Side-chain changes in a minibinder against a fungal Fe2OG dioxygenase domain protein

The target is an Fe2OG dioxygenase domain-containing protein from the Sordariomycetes fungi, and the sequence used may cover only one domain of it. The binding site combines loops, which carry both charged and nonpolar side chains, with a helical stretch near the C-terminus.

Target sequence: MGSSGSESAAGPSPSSSSVSRVNLPPSLEARRIPGLPRAAYYIANFITEEEEQAILHKVETAPKARWRQLTHRRLQTWPSDLIKDTLVDARPLPDWLEKPVVARLLSIPVDDTEHSNDESQPRHIFAESPHGRPNHVLINEYPPNTGIMPHKDGLAYYPVVCTVSLGASLCLNLYRSKDDGALDPNPVWRVLQEPRSLLITTGELYTDYLHGIDPIAIDVDLSPDTVANWSLLGDSSAFESGINERKVRISLTYRDVLKVSKLGSKLGPMFKRP

The binder is a 70-residue minibinder with a short N-terminal loop and three helices.

Starting binder sequence: SVEGLSEDESMAIMREGRERVGRELIDDIIMEMVEAVDAADDAEDNSEETQRRAADRVAALMREIIRLQQ

Modelled complex:
Amino acid sequence: MGSSGSESAAGPSPSSSSVSRVNLPPSLEARRIPGLPRAAYYIANFITEEEEQAILHKVETAPKARWRQLTHRRLQTWPSDLIKDTLVDARPLPDWLEKPVVARLLSIPVDDTEHSNDESQPRHIFAESPHGRPNHVLINEYPPNTGIMPHKDGLAYYPVVCTVSLGASLCLNLYRSKDDGALDPNPVWRVLQEPRSLLITTGELYTDYLHGIDPIAIDVDLSPDTVANWSLLGDSSAFESGINERKVRISLTYRDVLKVSKLGSKLGPMFKRP
Amino acid sequence: SVEGLSEDESMAIMREGRERVGRELIDDIIMEMVEAVDAADDAEDNSEETQRRAADRVAALMREIIRLQQ
């Protein structure tokens, strides 16, 4: 058994391949999740690997004060926590949460025919919201064996949720409440969220359904028949075995907080020395 | 005393109060500040004097948050 003498002499190429390969759809409707209520959309590879790594770096190096440790996970809120459903510290999002995500999101029209005559901006998913854009980001960290109990996001937000996933995949479960208010333990839909993907949920999914993440180490029973967004996945071959071994997943959840106070911006000037 | 506090220092005092004293009590005080500022902004008559009264109210409420922490 002879050894092959053909060895590439090239060291690793500088793979700072900064070429963006984002292929945005012409509209959100072109990425609608089949079988769900009409206002659910999924865009694989919404951000590039370089953009993902830049955002992850900012998340990981955030000051300790930004992290809140919950019982089973930790989170950050930007620009701040809400206080009784009110955004009191309403400073702009930091650049690394604003670009590329918000600008790219707002560049996509909901439908191909929804352009205004007098605007250079498409009629995007937040066009009808009070502030015309998301003004708040919740960052969650999900190691393996962690999740979040089924819930609704509540009344603080315009009913559009835009979630970018980083670092790893997992399944999000969507549940219908039983008529007596009890949770049906079987989800009606499962949505697989890949790294660098954008999931948008609106309308009926916001108001009438619950969402949650099982606290497991391995997502199982993954197939075109069991995963609602299978036809929209960026890399379904990664799930051919029907399983996903979880790693640490970071989510960025963008929403428009309805009640915004000017208090935060006035506190400095109010207390300035003459 | 609240004189000289920056926006960041003021928000930090409020956040520390929420953690050390209790979320319910501190959030009620913060929402009184929010109401004072928002009401003053909605009032057009005597807007400078109205703003000063709101600032005095906010300062008093901030001093209360500081006192409750020590």

Every structure and outcome here is a computed prediction, and none comes from measurement. Each step makes one change to the baseline, the best design so far, and is judged against it.

1. Asp27Ala is predicted to reduce affinity sharply. In binder helix 2, Asp27 rests against the target loop residues Ile83 and Lys84, whereas alanine hardly reaches either. Binder Ile30 gains a contact with target Val88, but this does not compensate. The aspartate probably supplies both packing and a favorable negative charge near the lysine, although no salt bridge is modelled between them. Asp27 stays.

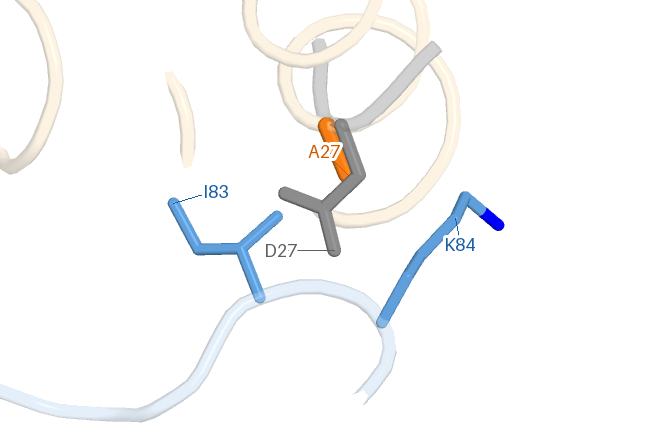
Asp27Ala beside target Ile83 and Lys84, with the old side chain in gray, the new one in orange and target residues in blue. Dashes in these pictures mark polar contacts in a single prediction; the description keeps to bonds found in a majority of the models.

2. Next to the baseline, the Glu7Ile variant is predicted to bind about equally well. Glu7, in binder helix 1, has mixed surroundings: it forms a salt bridge with target Arg91 and touches Gly264, but also lies near the negative Asp89. Isoleucine only grazes Arg91 and the target helix, while binder Asp38 picks up a hydrogen bond to target Ser261. Removing an attraction and a repulsion together may roughly cancel. The change is not kept.

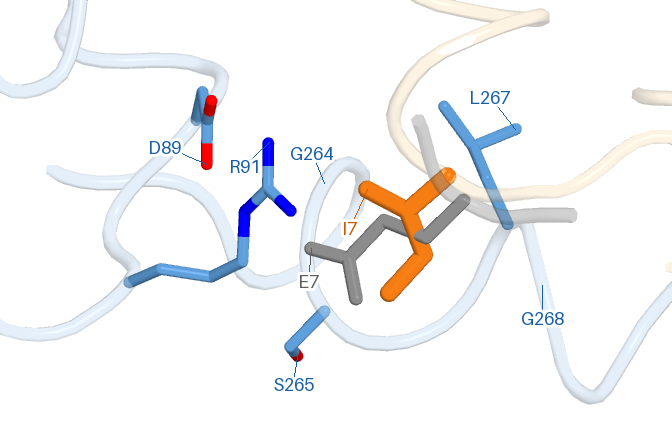
Glu7Ile with target Asp89, Arg91, Gly264, Ser265, Leu267 and Gly268.

3. Here Glu24Phe is examined, and computed binding is essentially unaffected. Neither side chain at this position in binder helix 2 keeps a lasting contact with the target. An aromatic ring has little to offer without a surface to lie against, and the baseline stands.

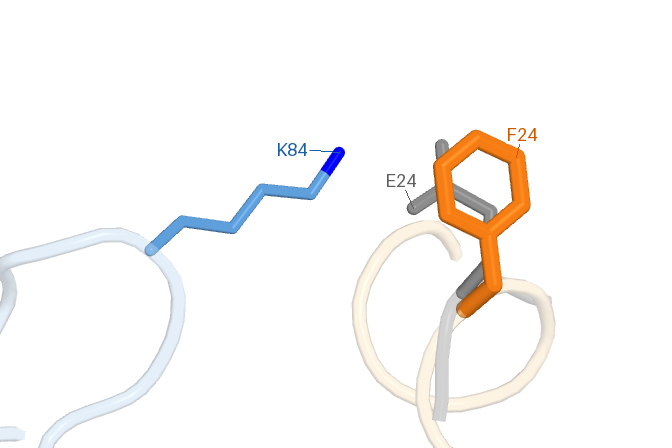
Glu24Phe shown with target Lys84.

4. The predicted verdict on Ile30Glu is much worse binding. Ile30, in binder helix 2, makes a nonpolar contact with target Ile83. With glutamate there, the binder cannot be placed reliably on the target, so its new contacts are unknown. A likely cause is the cost of stripping water from a carboxylate in a hydrophobic setting. Ile30 is retained.

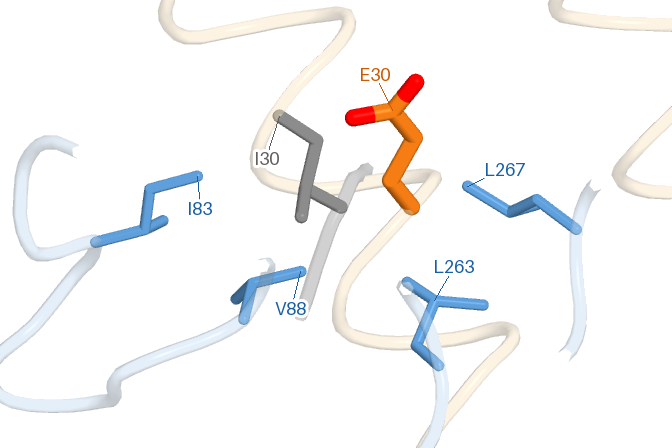
Ile30Glu, laid onto the baseline's pose, with target Ile83, Val88, Leu263 and Leu267.

5. For Arg18Gly, modelled affinity declines from the baseline. Arg18 reaches from binder helix 1 to pair with target Asp81 and lie against Ile83. Glycine has no side chain and keeps neither contact. That loss could explain the result, and glycine's tendency to destabilize helices may add to it. The arginine stays.

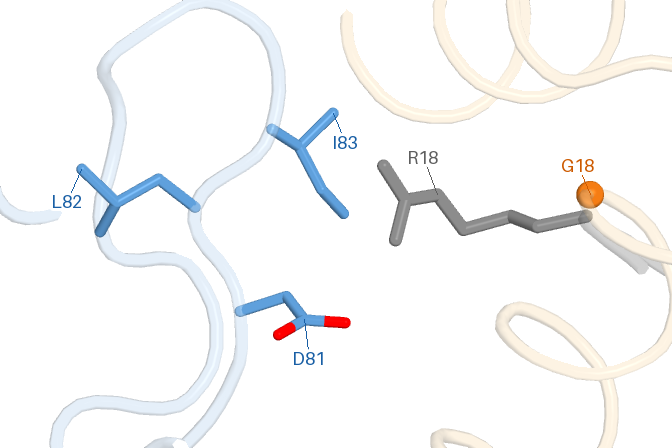
Arg18Gly with target Asp81, Leu82 and Ile83.

6. The Val34Lys variant has far lower predicted affinity than the baseline. Val34, in binder helix 2, sits against target Ser261 and Leu263. The lysine variant yields no trustworthy arrangement of the complex. A long, charged side chain presumably fits poorly where a compact nonpolar one meets a leucine. The change is discarded.

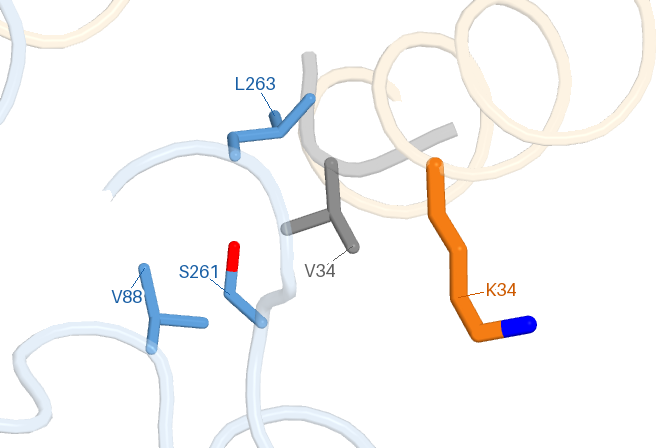
Val34Lys with target Val88, Ser261 and Leu263.

7. Glu7Gln is predicted to enhance affinity. Glutamine gives up the salt bridge to target Arg91 but still lies against that residue and Gly264, and it forms hydrogen bonds to Asp89 and the Gly264 backbone. An amide is about the size of a carboxylate, yet it is neutral and can donate hydrogen bonds. Since isoleucine also removes the charge and brings no gain, these polar contacts probably matter. The Gln7 design becomes the baseline.

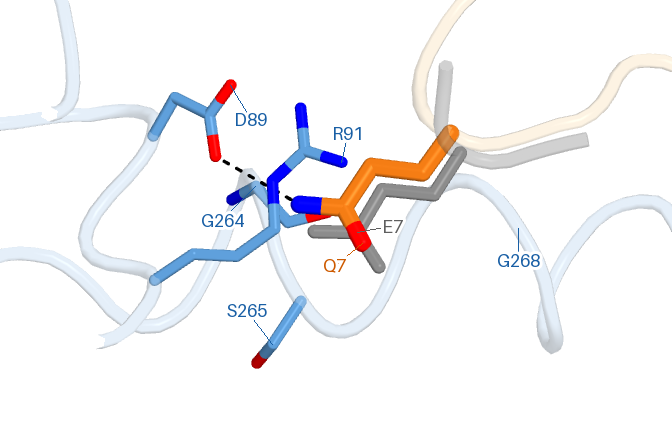
Glu7Gln with target Asp89, Arg91, Gly264, Ser265 and Gly268.

8. Compared with this new baseline, the Arg18Asn variant is expected to bind worse. In this baseline's model, binder Arg18 lies against target Ile83, though the Asp81 salt bridge is absent. Asparagine holds no stable contact. Together with the glycine result, this suggests that the position needs a long side chain to reach the target loop. Arg18 remains.

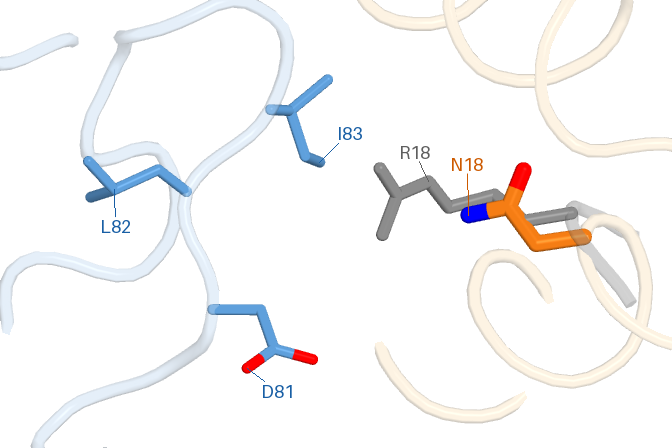
Arg18Asn with target Asp81, Leu82 and Ile83.

9. This step examines Asp38Glu, and predicted binding is enhanced by it. Asp38, in binder helix 2, only brushes target Ser261 and Lys262. Glutamate carries the same charge one methylene farther out and forms a salt bridge with target Lys259, so added reach is the likely benefit. Elsewhere, binder Arg18 regains its bridge to target Asp81 and hydrogen-bonds to the Leu82 backbone, while binder Val37 loses touch with target Lys262. Glu38 is carried forward alongside Gln7.

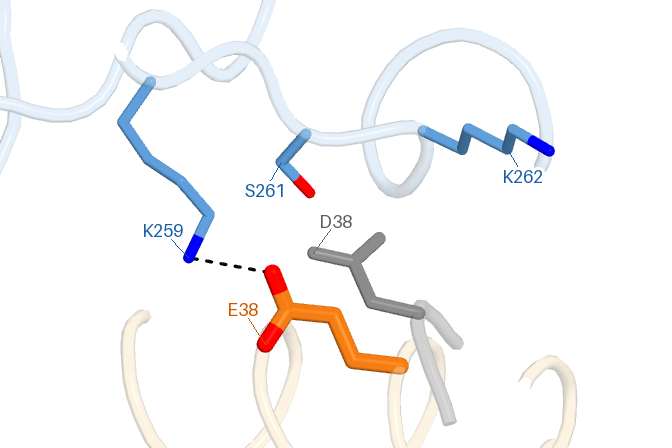
Asp38Glu with target Lys259, Ser261 and Lys262.

10. The computed verdict on Met11Arg is worse binding. Met11, in binder helix 1, rests on target Asp89. Arginine forms a salt bridge with that aspartate but also brings its positive charge close to target Arg91. Binder Asp8 loses its bridge to Arg91, and binder Gln7 loses its packing on Arg91 and Gly264. These losses appear to outweigh both the new ion pair and the contacts gained elsewhere with target Ser265 and Val88. Met11 stays.

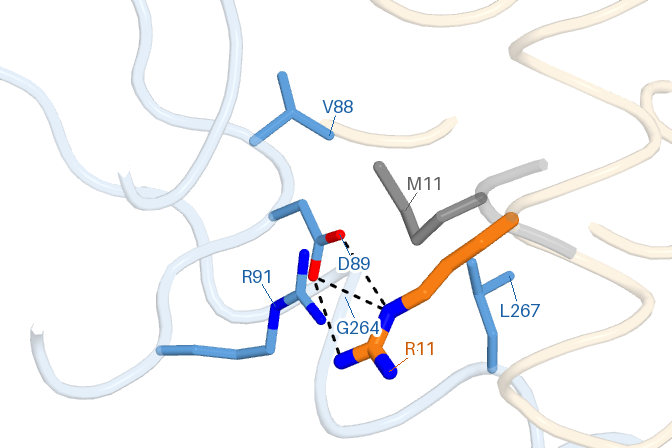
Met11Arg with target Val88, Asp89, Arg91, Gly264 and Leu267.

11. For Arg15Ile, predicted affinity shows no real departure from the baseline. Arg15, in binder helix 1, just skims target Ala65, and isoleucine makes no persistent contact. There seems to be little to lose here, and the change is not adopted.

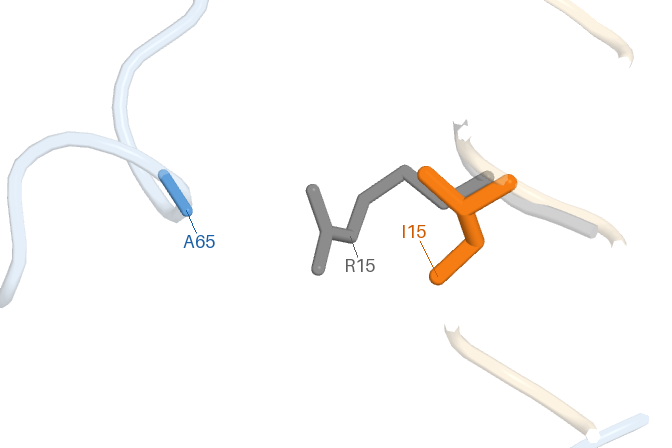
Arg15Ile shown with target Ala65.

12. The Val37Ile variant has lower computed affinity than the baseline. Val37, in binder helix 2, touches target Leu263 and Lys266. Isoleucine keeps only the Lys266 contact, although binder Asp41 gains a salt bridge with target Lys262. The extra carbon may disturb a close fit against Leu263, so a larger hydrophobic residue need not pack better. Val37 is retained.

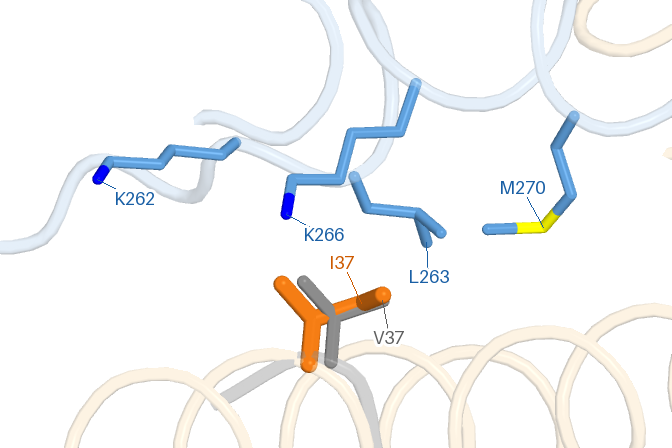
Val37Ile with target Lys262, Leu263, Lys266 and Met270.

13. Gln7Arg is predicted to be roughly neutral for affinity. In the current baseline, binder Gln7 lies against target Arg91 and Gly264 and hydrogen-bonds to the Gly264 backbone. Arginine keeps these contacts and adds a salt bridge to Asp89, a hydrogen bond to the Ala90 backbone and packing on Ser265. However, it also puts a positive charge beside Arg91. This mirrors glutamate: either charge attracts one member of the target's Asp89–Arg91 pair and repels the other, which probably offsets the added contacts. Gln7 stays.

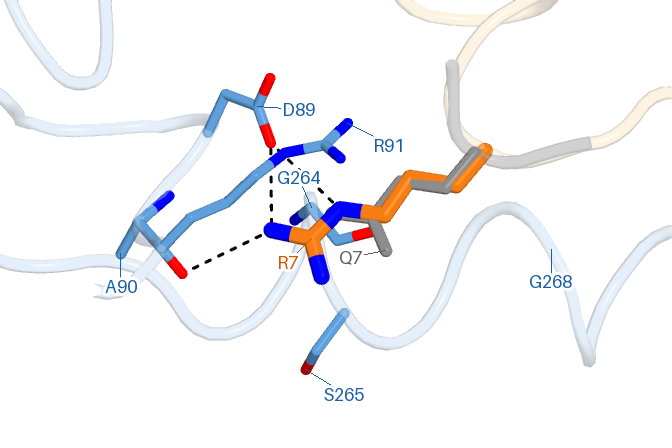
Gln7Arg with target Asp89, Ala90, Arg91, Gly264 and Ser265.

14. Relative to the baseline, the Gly4Tyr variant is predicted to bind worse. Gly4, in the binder's N-terminal loop, makes a main-chain hydrogen bond with the backbone of target Phe271. Tyrosine instead leans on Phe271 and Lys272. Backbone bonds now join binder Leu5 to target Phe271 and binder Glu3 to target Arg273, and binder Val2 loses its contact with Phe271. Glycine may allow a more favorable loop shape, but the contacts alone do not settle the cause. Gly4 is kept.

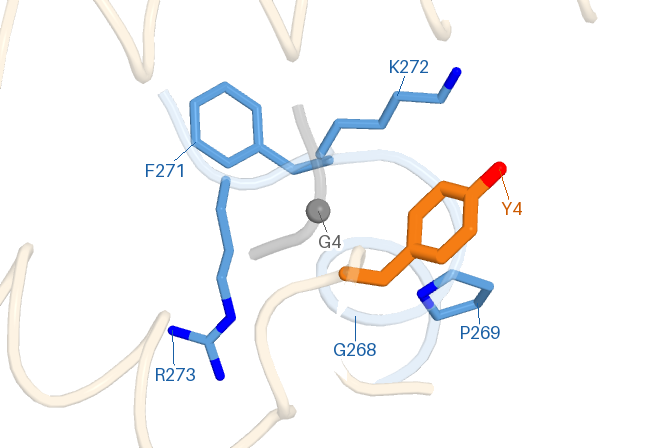
Gly4Tyr with target Gly268, Pro269, Phe271, Lys272 and Arg273.

The best design overall carries Glu7Gln and Asp38Glu. It is predicted to bind better than the starting design, and its interface is modelled with confidence.

Final binder sequence: SVEGLSQDESMAIMREGRERVGRELIDDIIMEMVEAVEAADDAEDNSEETQRRAADRVAALMREIIRLQQ

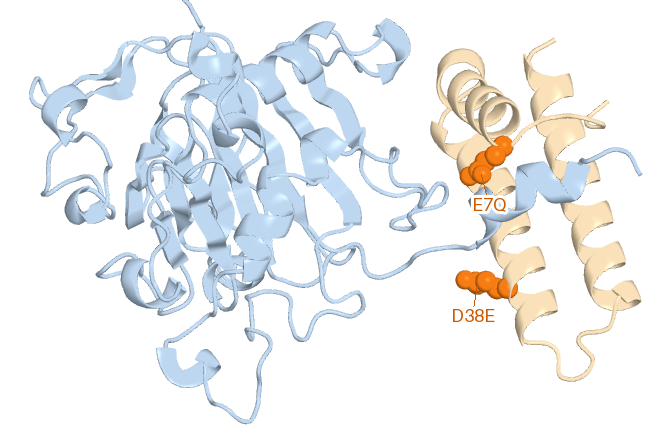
The whole final complex, with the target in pale blue, the binder in pale orange and the side chains from Glu7Gln and Asp38Glu as orange spheres.

What does this target want from a binder? The predictions favor a closely fitted nonpolar face on binder helix 2, with Ile30 against target Ile83, and Val34 and Val37 against target Leu263. Charged replacements at binder positions 30 and 34 are among the costliest changes, as is trimming Asp27 beside target Ile83 and Lys84. Even a little extra bulk at position 37 is disfavored. In binder helix 3, Ala55, Val58 and Met62 cover target Met270 and Phe271, though no step tests them.

Around this core, the predictions favor polar side chains long enough to reach their partners: binder Arg18 toward target Asp81 and Ile83, and binder Glu38 toward target Lys259. Near the target's Asp89–Arg91 pair, neutral residues do at least as well as the charged ones tried. Glutamine suits binder position 7, where arginine is comparable, and methionine is preferred to arginine at position 11. Glycine is favored over bulky tyrosine at position 4. Hydrophobic replacements at binder positions 15 and 24, which hardly engage the target, bring no predicted gain.